The surface in question belongs to a lipocalin-like domain-containing protein from Bacteroidota. It is made mostly of loops, with a short helical turn and a little strand, and it mixes aromatic, aliphatic and polar side chains.

Target sequence: MNIKTLLLIGLLVTAFACHTDDDMLSDLEGTYVGIFEREGITSQVELDFDNGTYIGESDTDRFPAICHGTYNIANNSLHFENLCYWTADFDWTLILYNNWTFTLEDNVLILTNSIGDTYTLTKQ

Starting minibinder, 68 residues long: ELRYRLRRDGDAFFVFVGDDPDDAMIVFRDGDELYVLPGRNQEAYLTDPEFRRAVERAVAEAIRRLEQ

Backbone model:
């Protein structure tokens, strides 16, 4: 293996290993449009991420329940706090809240929670 | 069966389920409607039937007291 090949391999490993939560937070910022899904039932959604705060809407009221709040990242997981008030008369498992595993590749954000709900969103 | 505690403050109740003193839900009245602000431990609400049932009992009691 020549010196150029060794340098290229070293650079790739270094770039991959240097990825941090702050870099992921910056990559997330922007407006996203897509689909929420629970058990085959879908709703169109819009989510905006800006500097640790989010705001969003769904075409089907409270399916999901988004409104607004804060987010942060740890270990390939997004943690959401929801800062809106919700009436007592609906299924609170639909609130965008707590921990979601996520992937962000090619401007496609996929969020998944522990019961299998998904957001599939494309950055605009 | 998990225990809960309620603390009243005017037209609101702070609802604590389990042992975390810093994780409260808030149930409050604004006009003719009752509202809930979720606590930080909503993952247990999603996945733990005992916790979910305790929250539902606590919220129902808070609502009952707010309607008195």
């Amino acid at each position: 293996m020549n010196i150029k090949t060794l340098l290229l391999i070293g650079l790739l490993v270094t770039a991959f290993a240097c990825h941090t939560d702050d870099d992921m937070l910056s990559d997330l910022e922007g407006t996203y449009v897509g689909i929420f899904e629970r058990e085959g039932i879908t709703s169109q959604v819009e989510l905006d991420f800006d500097n640790g705060t989010y705001i969003g809407e769904s075409d089907t009221d409270r399916f999901p329940a988004i409104c607004h709040g804060t987010y942060n990242i740890a270990n390939n997981s997004l943690h959401f706090e929801n800062l809106c008030y919700w009436t007592a008369d609906f299924d609170w498992t639909l609130i965008l809240y707590n921990n979601w595993t996520f992937t962000l590749e090619d401007n496609v954000l996929i969020l998944t929670n522990s019961i299998g709900d998904t957001y599939t969103l494309t950055k605009q | 069966e998990l225990r809960y505690r309620l603390r009243r403050d005017g037209d609101a109740f702070f609802v604590f389920v389990g042992d975390d003193p810093d994780d409260a839900m808030i149930v409050f009245r604004d006009g003719d409607e009752l509202y809930v602000l979720p606590g930080r431990n909503q993952e247990a609400y999603l996945t733990d039937p005992e916790f979910r049932r305790a929250v539902e009992r606590a919220v129902a009691e808070a609502i009952r007291r707010l309607e008195q």

All the structures and outcomes here come from prediction, and none is measured. Each round alters the best design so far, which I call the baseline, and is compared with it. Substitutions are always in the binder.

Round 1 changes R to N at position 52, in the second helix, and is computed to be unfavorable. A long, positive side chain becomes short and neutral. Neither version has a reliable placement on the target, so there are no contacts to explain the difference.

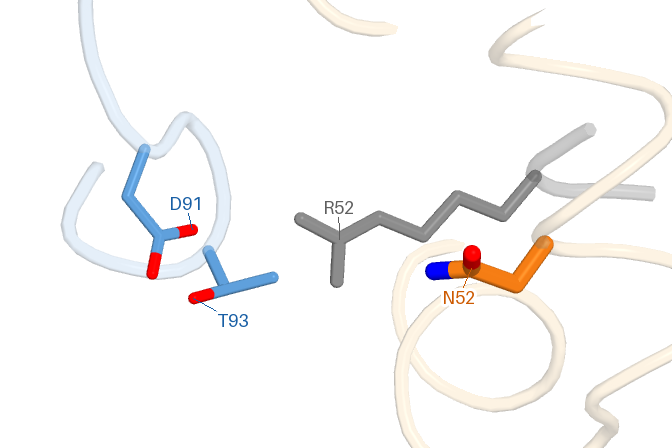
R to N at binder position 52, with the old side chain in gray, the new one in orange, and target D91 and T93 in blue. These views use one predicted model apiece and draw its polar contacts as dashes; only those that persist from model to model count as bonds in the text.

Round 2 pairs Q to E at position 42 with L to F at position 46, both in the first helix, and is predicted to be harmful. One adds negative charge and the other aromatic bulk. The docking stays uncertain, and their effects cannot be separated.

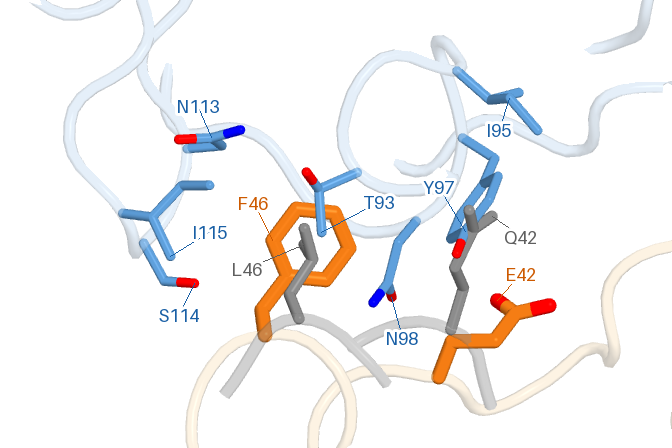
Q to E at position 42 and L to F at position 46, with target T93, Y97, N98 and I115.

In round 3, L to N at position 46 is computed to be unfavorable. A hydrophobic side chain gives way to a polar amide, but without a trustworthy model of either complex, the cause remains open.

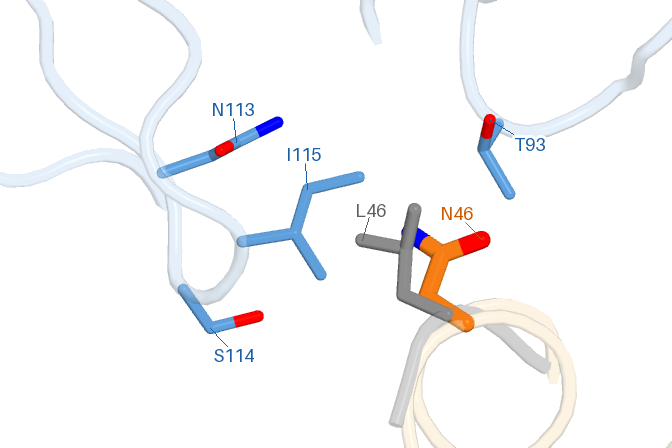
L to N at position 46, with target T93, N113, S114 and I115.

Round 4 makes two substitutions in the fourth strand, L to F at position 37 and P to A at position 38, and the pair is predicted to be harmful. Adding an aromatic ring and removing proline's backbone constraint leaves the binder with no settled position, and neither change can be singled out.

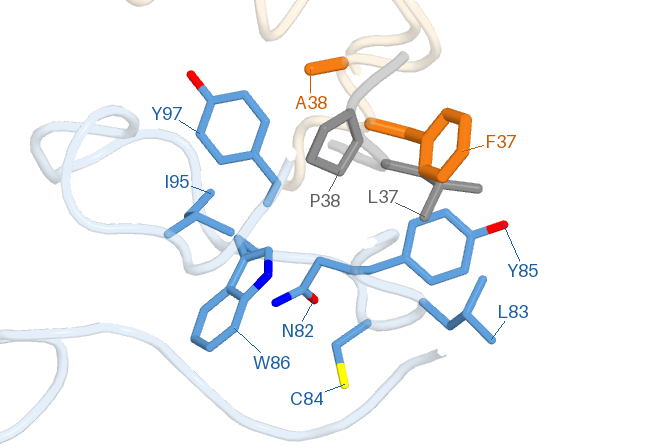
L to F at position 37 and P to A at position 38, with target Y85, W86, I95 and Y97.

Round 5, E to Q at position 43 in the first helix, is computed to be unfavorable. It removes a negative charge while nearly preserving shape. The complex is again too uncertain to interpret, and the starting design remains the baseline.

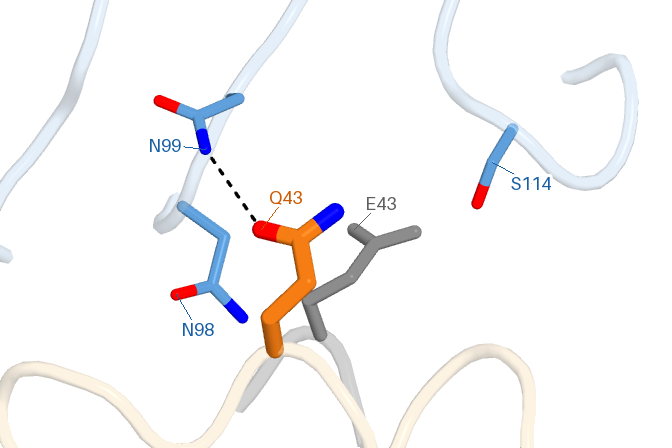
E to Q at position 43, with target N98, N99 and S114.

Round 6 changes L to K at position 37, in the fourth strand, and is predicted to be helpful. The previously unplaced binder now docks in a credible way, with K37 lying against target L83 and Y85. Lysine's methylenes can cover hydrophobic surface while its charged tip stays in water, which may suit a partly exposed site. K37 joins the baseline.

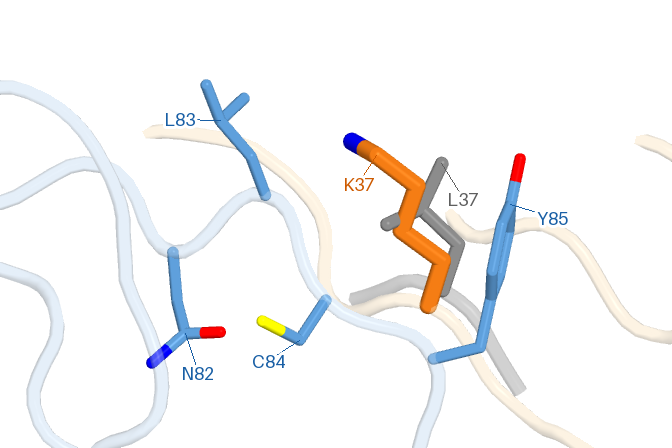
L to K at position 37, with target N82, L83, C84 and Y85.

In round 7, F to Y at position 28, in the third strand, is computed to be unfavorable. Binder F28 rests against target Y85, whereas the tyrosine variant cannot be placed with confidence. The only addition is a hydroxyl, so perhaps this spot lacks the room or a hydrogen-bonding partner for it.

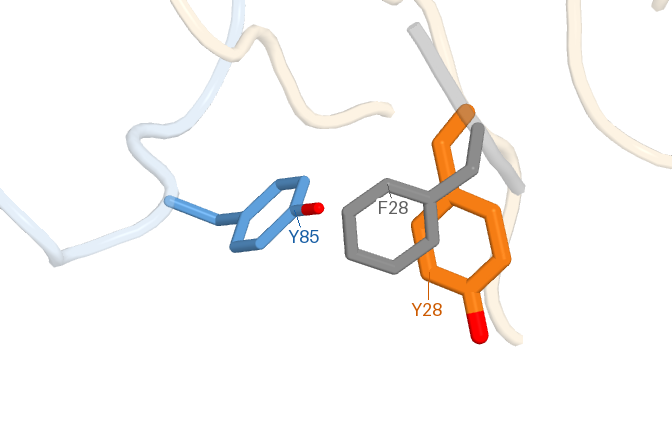
F to Y at position 28, with target Y85.

Round 8 tries L to Q at position 46 and is predicted to be very harmful. From the first helix, L46 nestles against target T93 and I115, and with glutamine the defined docking disappears. The likely reason is that the threonine methyl and the isoleucine offer a nonpolar patch, where an amide would shed water for little return.

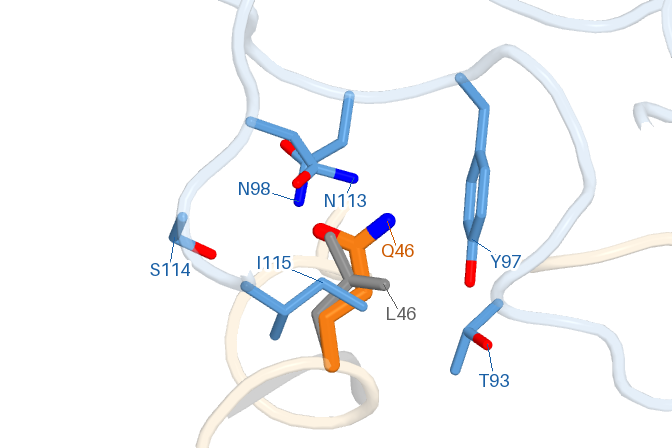
L to Q at position 46, with target T93, Y97, N98 and I115.

Round 9, L to F at position 34 in the fourth strand, is computed to be favorable. Both residues hydrogen bond to target A88, main chain to main chain, so the direct contact does not explain the gain. Elsewhere, binder E43 picks up a hydrogen bond to the backbone of target N99. The ring may adjust the binder's own packing and hence how it sits. F34 is carried forward with K37.

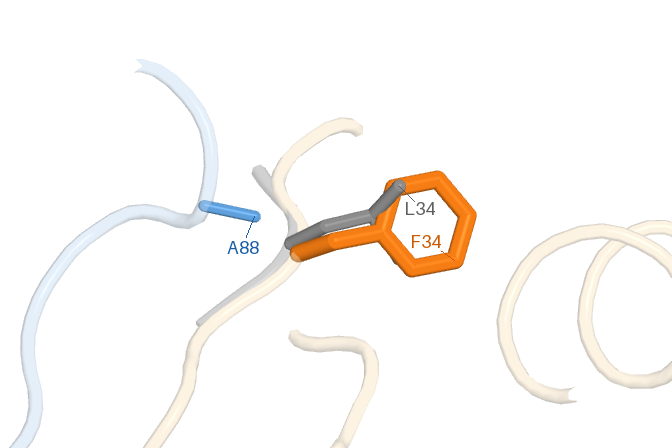
L to F at position 34, with target A88.

Round 10 changes V to Y at position 55, in the second helix, and is predicted to be harmful. The valine only grazes target W92, and the tyrosine finds no consistent partner on the target. Binder V36 and Q42 gain packing with target W86 and Y97, respectively, but binder K37, P38 and N41 lose theirs with target L83, W86 and H79. The large ring seems to shift the interface without contributing to it.

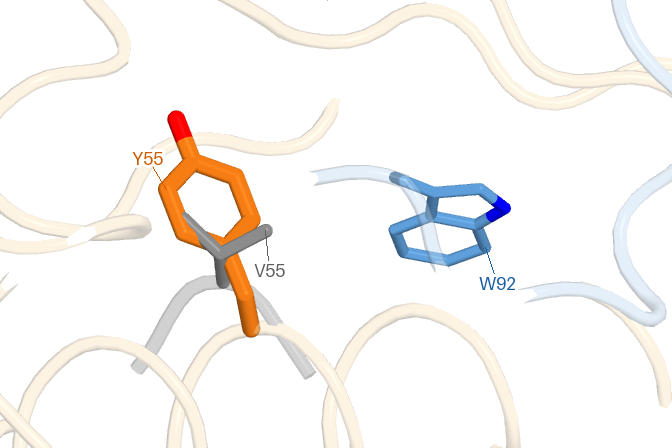
V to Y at position 55, with target W92.

In round 11, K to I at position 37 is computed to be unfavorable. Isoleucine keeps the contact with target Y85 but not L83. Binder P38 leaves target W86, binder R40 loses target H79 and E81, and binder E33 approaches the similarly negative target D89. New packing of binder Q42 against target Y97 and N98 apparently does not compensate. Together with the original leucine, this suggests that a branched hydrophobe serves less well here than a long, flexible chain with a polar end.

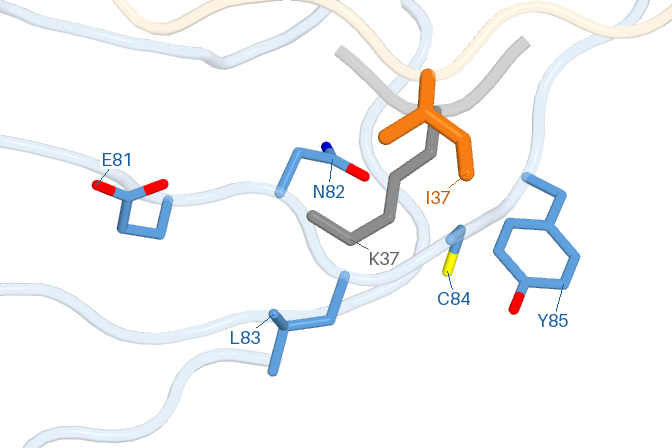
K to I at position 37, with target E81, N82, L83 and Y85.

Round 12 changes Q to Y at position 42, in the first helix, and is predicted to be very helpful. Q42 uses its backbone to hydrogen bond with target N98. Y42 instead lays its ring against target Y97 and hydrogen bonds to the backbone of target W92 and T93, in the helical turn. Tyrosine plausibly fits because one rigid side chain supplies both a packing face and a well-placed hydroxyl.

The surroundings change too. New hydrogen bonds link binder K37 to the backbone of target N82, the backbone of binder G39 to target Y97, and binder E43 to target N98. Binder K37, P38 and R40 give up contacts with target L83, W86 and H79, respectively. Y42 enters the baseline.

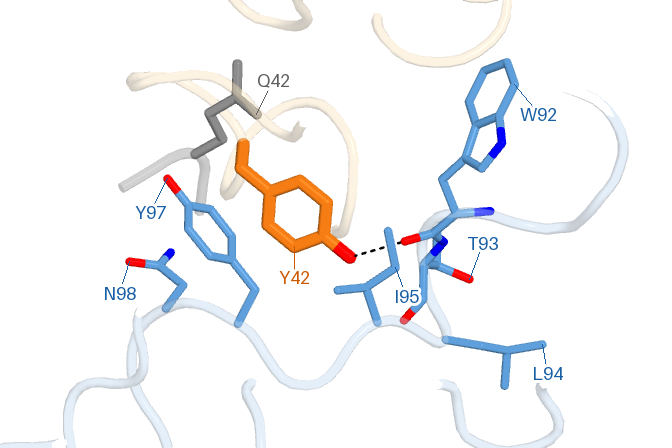
Q to Y at position 42, with target W92, T93, Y97 and N98.

Round 13, F to V at position 28, is computed to be unfavorable. Either residue touches target Y85, so no lost partner accounts for the result. Valine probably covers less of that ring than phenylalanine does. Given the earlier tyrosine variant, the position appears to prefer a side chain that is both broad and nonpolar.

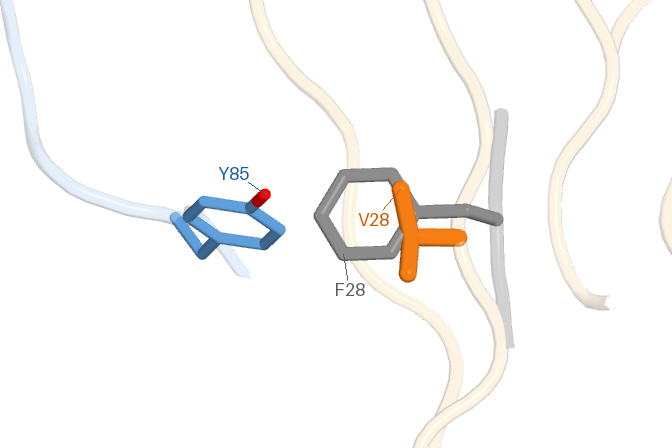
F to V at position 28, with target Y85.

Round 14 combines V to F at position 36, in the fourth strand, with V to L at position 59, in the second helix, and is computed to be strongly unfavorable. Position 36 keeps its main-chain hydrogen bond with target W86 and its contact with W92, but stops packing against target W86 and A88. Position 59 meets W92 either way. Binder M25 and P38 also come away from target W92 and I95, respectively. Crowding around the tryptophans is a reasonable guess, though either substitution, or both, could be responsible.

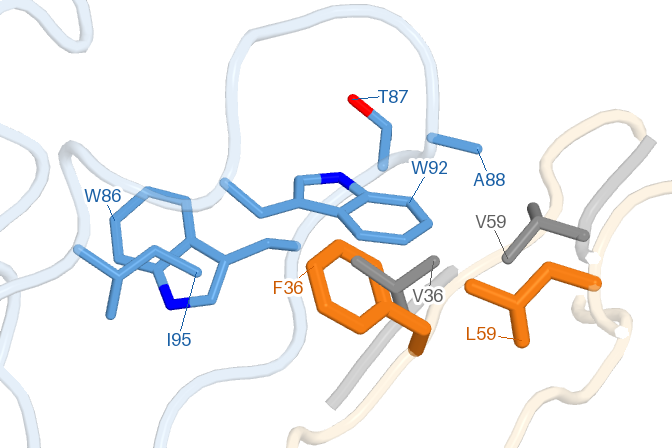
V to F at position 36 and V to L at position 59, with target W86, A88, W92 and I95.

In round 15, P to M at position 38 is predicted to be harmful. The proline sits against target I95 and Y97, and methionine retains both while also reaching target W92. The contacts alone do not explain the decline. Proline may help by holding this part of the fourth strand in shape, which a flexible methionine would do less well.

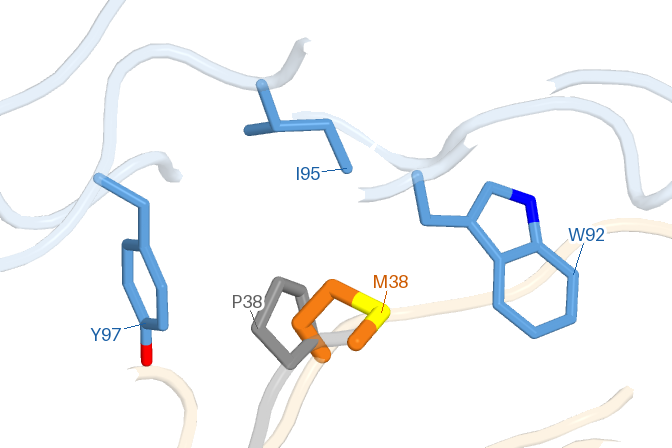
P to M at position 38, with target W92, I95 and Y97.

Round 16 changes Y to R at position 42 and is predicted to be very harmful. Arginine still lies along target Y97, but the hydrogen bonding to the backbone of target W92 and T93 is gone. Binder K37 also loses its bond to target N82, and binder E33 nears the like charge of target D89, although binder P38 regains target W86. Since neither glutamine nor arginine matches tyrosine, engaging the helical turn looks important beyond simply reaching Y97.

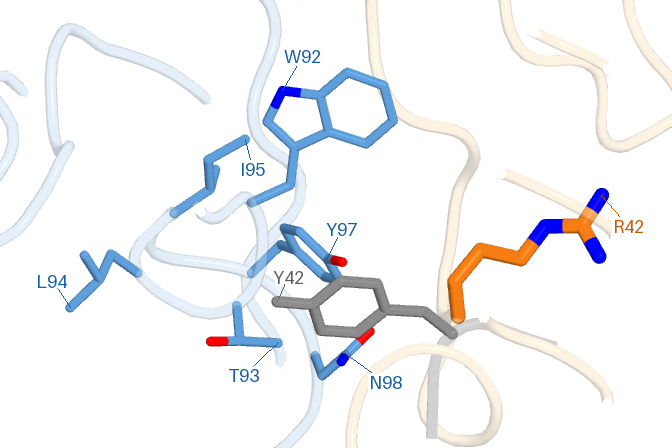
Y to R at position 42, with target W92, T93, Y97 and N98.

Round 17, L to W at position 46, is computed to be strongly unfavorable. Tryptophan keeps leucine's partners, target T93 and I115, extends to target Y97 and N98, and hydrogen bonds to the T93 backbone. Meanwhile, binder Y42 loses its own bond to that backbone, and binder K37 loses its bond to target N82. The indole may be displacing a better interaction, so a residue's new contacts need to be weighed against what its neighbors give up.

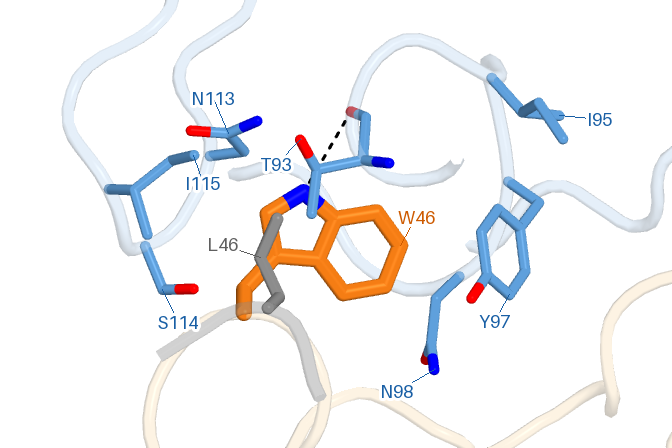
L to W at position 46, with target T93, Y97, N98 and I115.

In round 18, R to E at position 52 is predicted to be harmful. The arginine only brushes target T93, while glutamate puts a negative charge near target D91. Repulsion is a plausible cost. Neutral asparagine also fares worse in round 1, so arginine's charge or its tendency to form a helix may have some value as well.

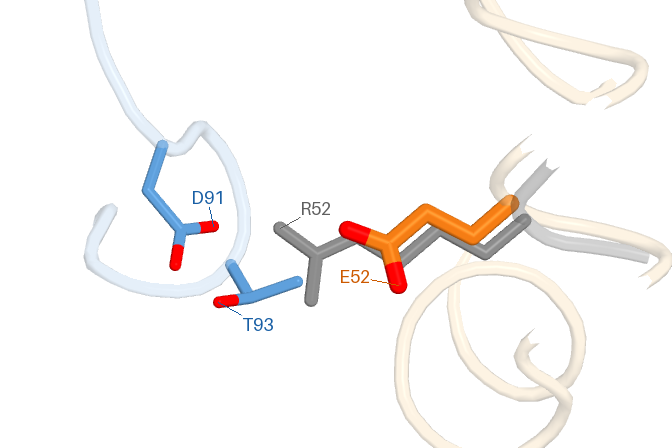
R to E at position 52, with target D91 and T93.

Round 19 pairs D to N at position 20, in a loop, with E to D at position 56, in the second helix, and is computed to be favorable. Position 20 has no persistent target contact in either form, and position 56 just skims target W92 before and after. Elsewhere, binder V36 stops packing against target A88. These contacts do not explain the gain, and neither substitution can take the credit alone. Both are kept.

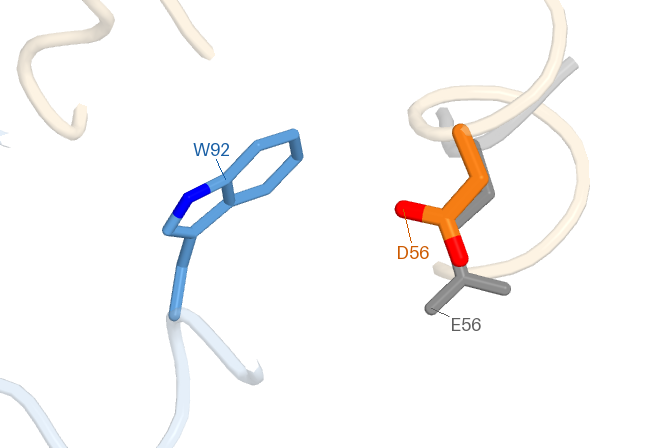
E to D at position 56, with target W92.

That design is the best overall and is predicted to be far better than the start. It carries D to N at position 20, L to F at position 34, L to K at position 37, Q to Y at position 42 and E to D at position 56, and its interface is modelled with confidence.

Final sequence: ELRYRLRRDGDAFFVFVGDNPDDAMIVFRDGDEFYVKPGRNYEAYLTDPEFRRAVDRAVAEAIRRLEQ

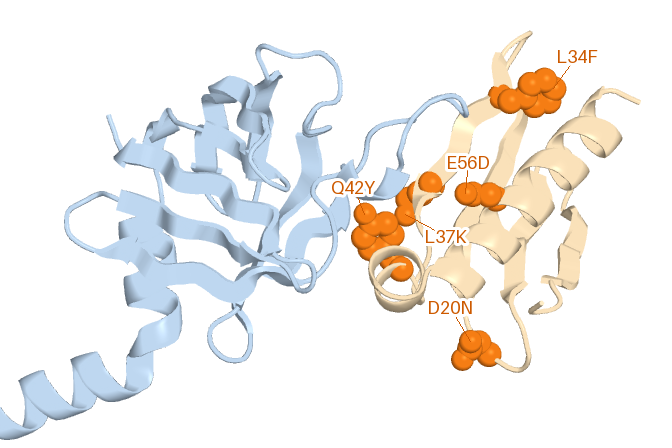
The whole final complex, with the target in pale blue, the binder in pale orange, and side chains that differ from the start as orange spheres.

For this target, the predictions favor a binder strand that pairs with the loop backbone, binder F34 with target A88 and binder V36 with target W86. Around it they favor closely fitted hydrophobic and aromatic side chains. Binder F28 and Y35 cover target Y85, binder M25, V36, Y45 and V59 surround target W92, and binder P38 meets target I95 and Y97, with the G39 backbone bonding to Y97. Lysine is the preferred residue of those tried at position 37, although it is not among the final model's main contacts.

In the binder's first helix, the predictions favor tyrosine at 42 to bridge target Y97 and the backbone of W92 and T93, glutamate at 43 to hydrogen bond with target N98 and S114, and a medium-sized hydrophobe, leucine, at 46 against target T93 and I115. They disfavor polar or oversized residues at 46, arginine at 42, enlarging 36 and 59 together, replacing F28 or P38, a bulky ring at 55, and a negative charge at 52 near target D91.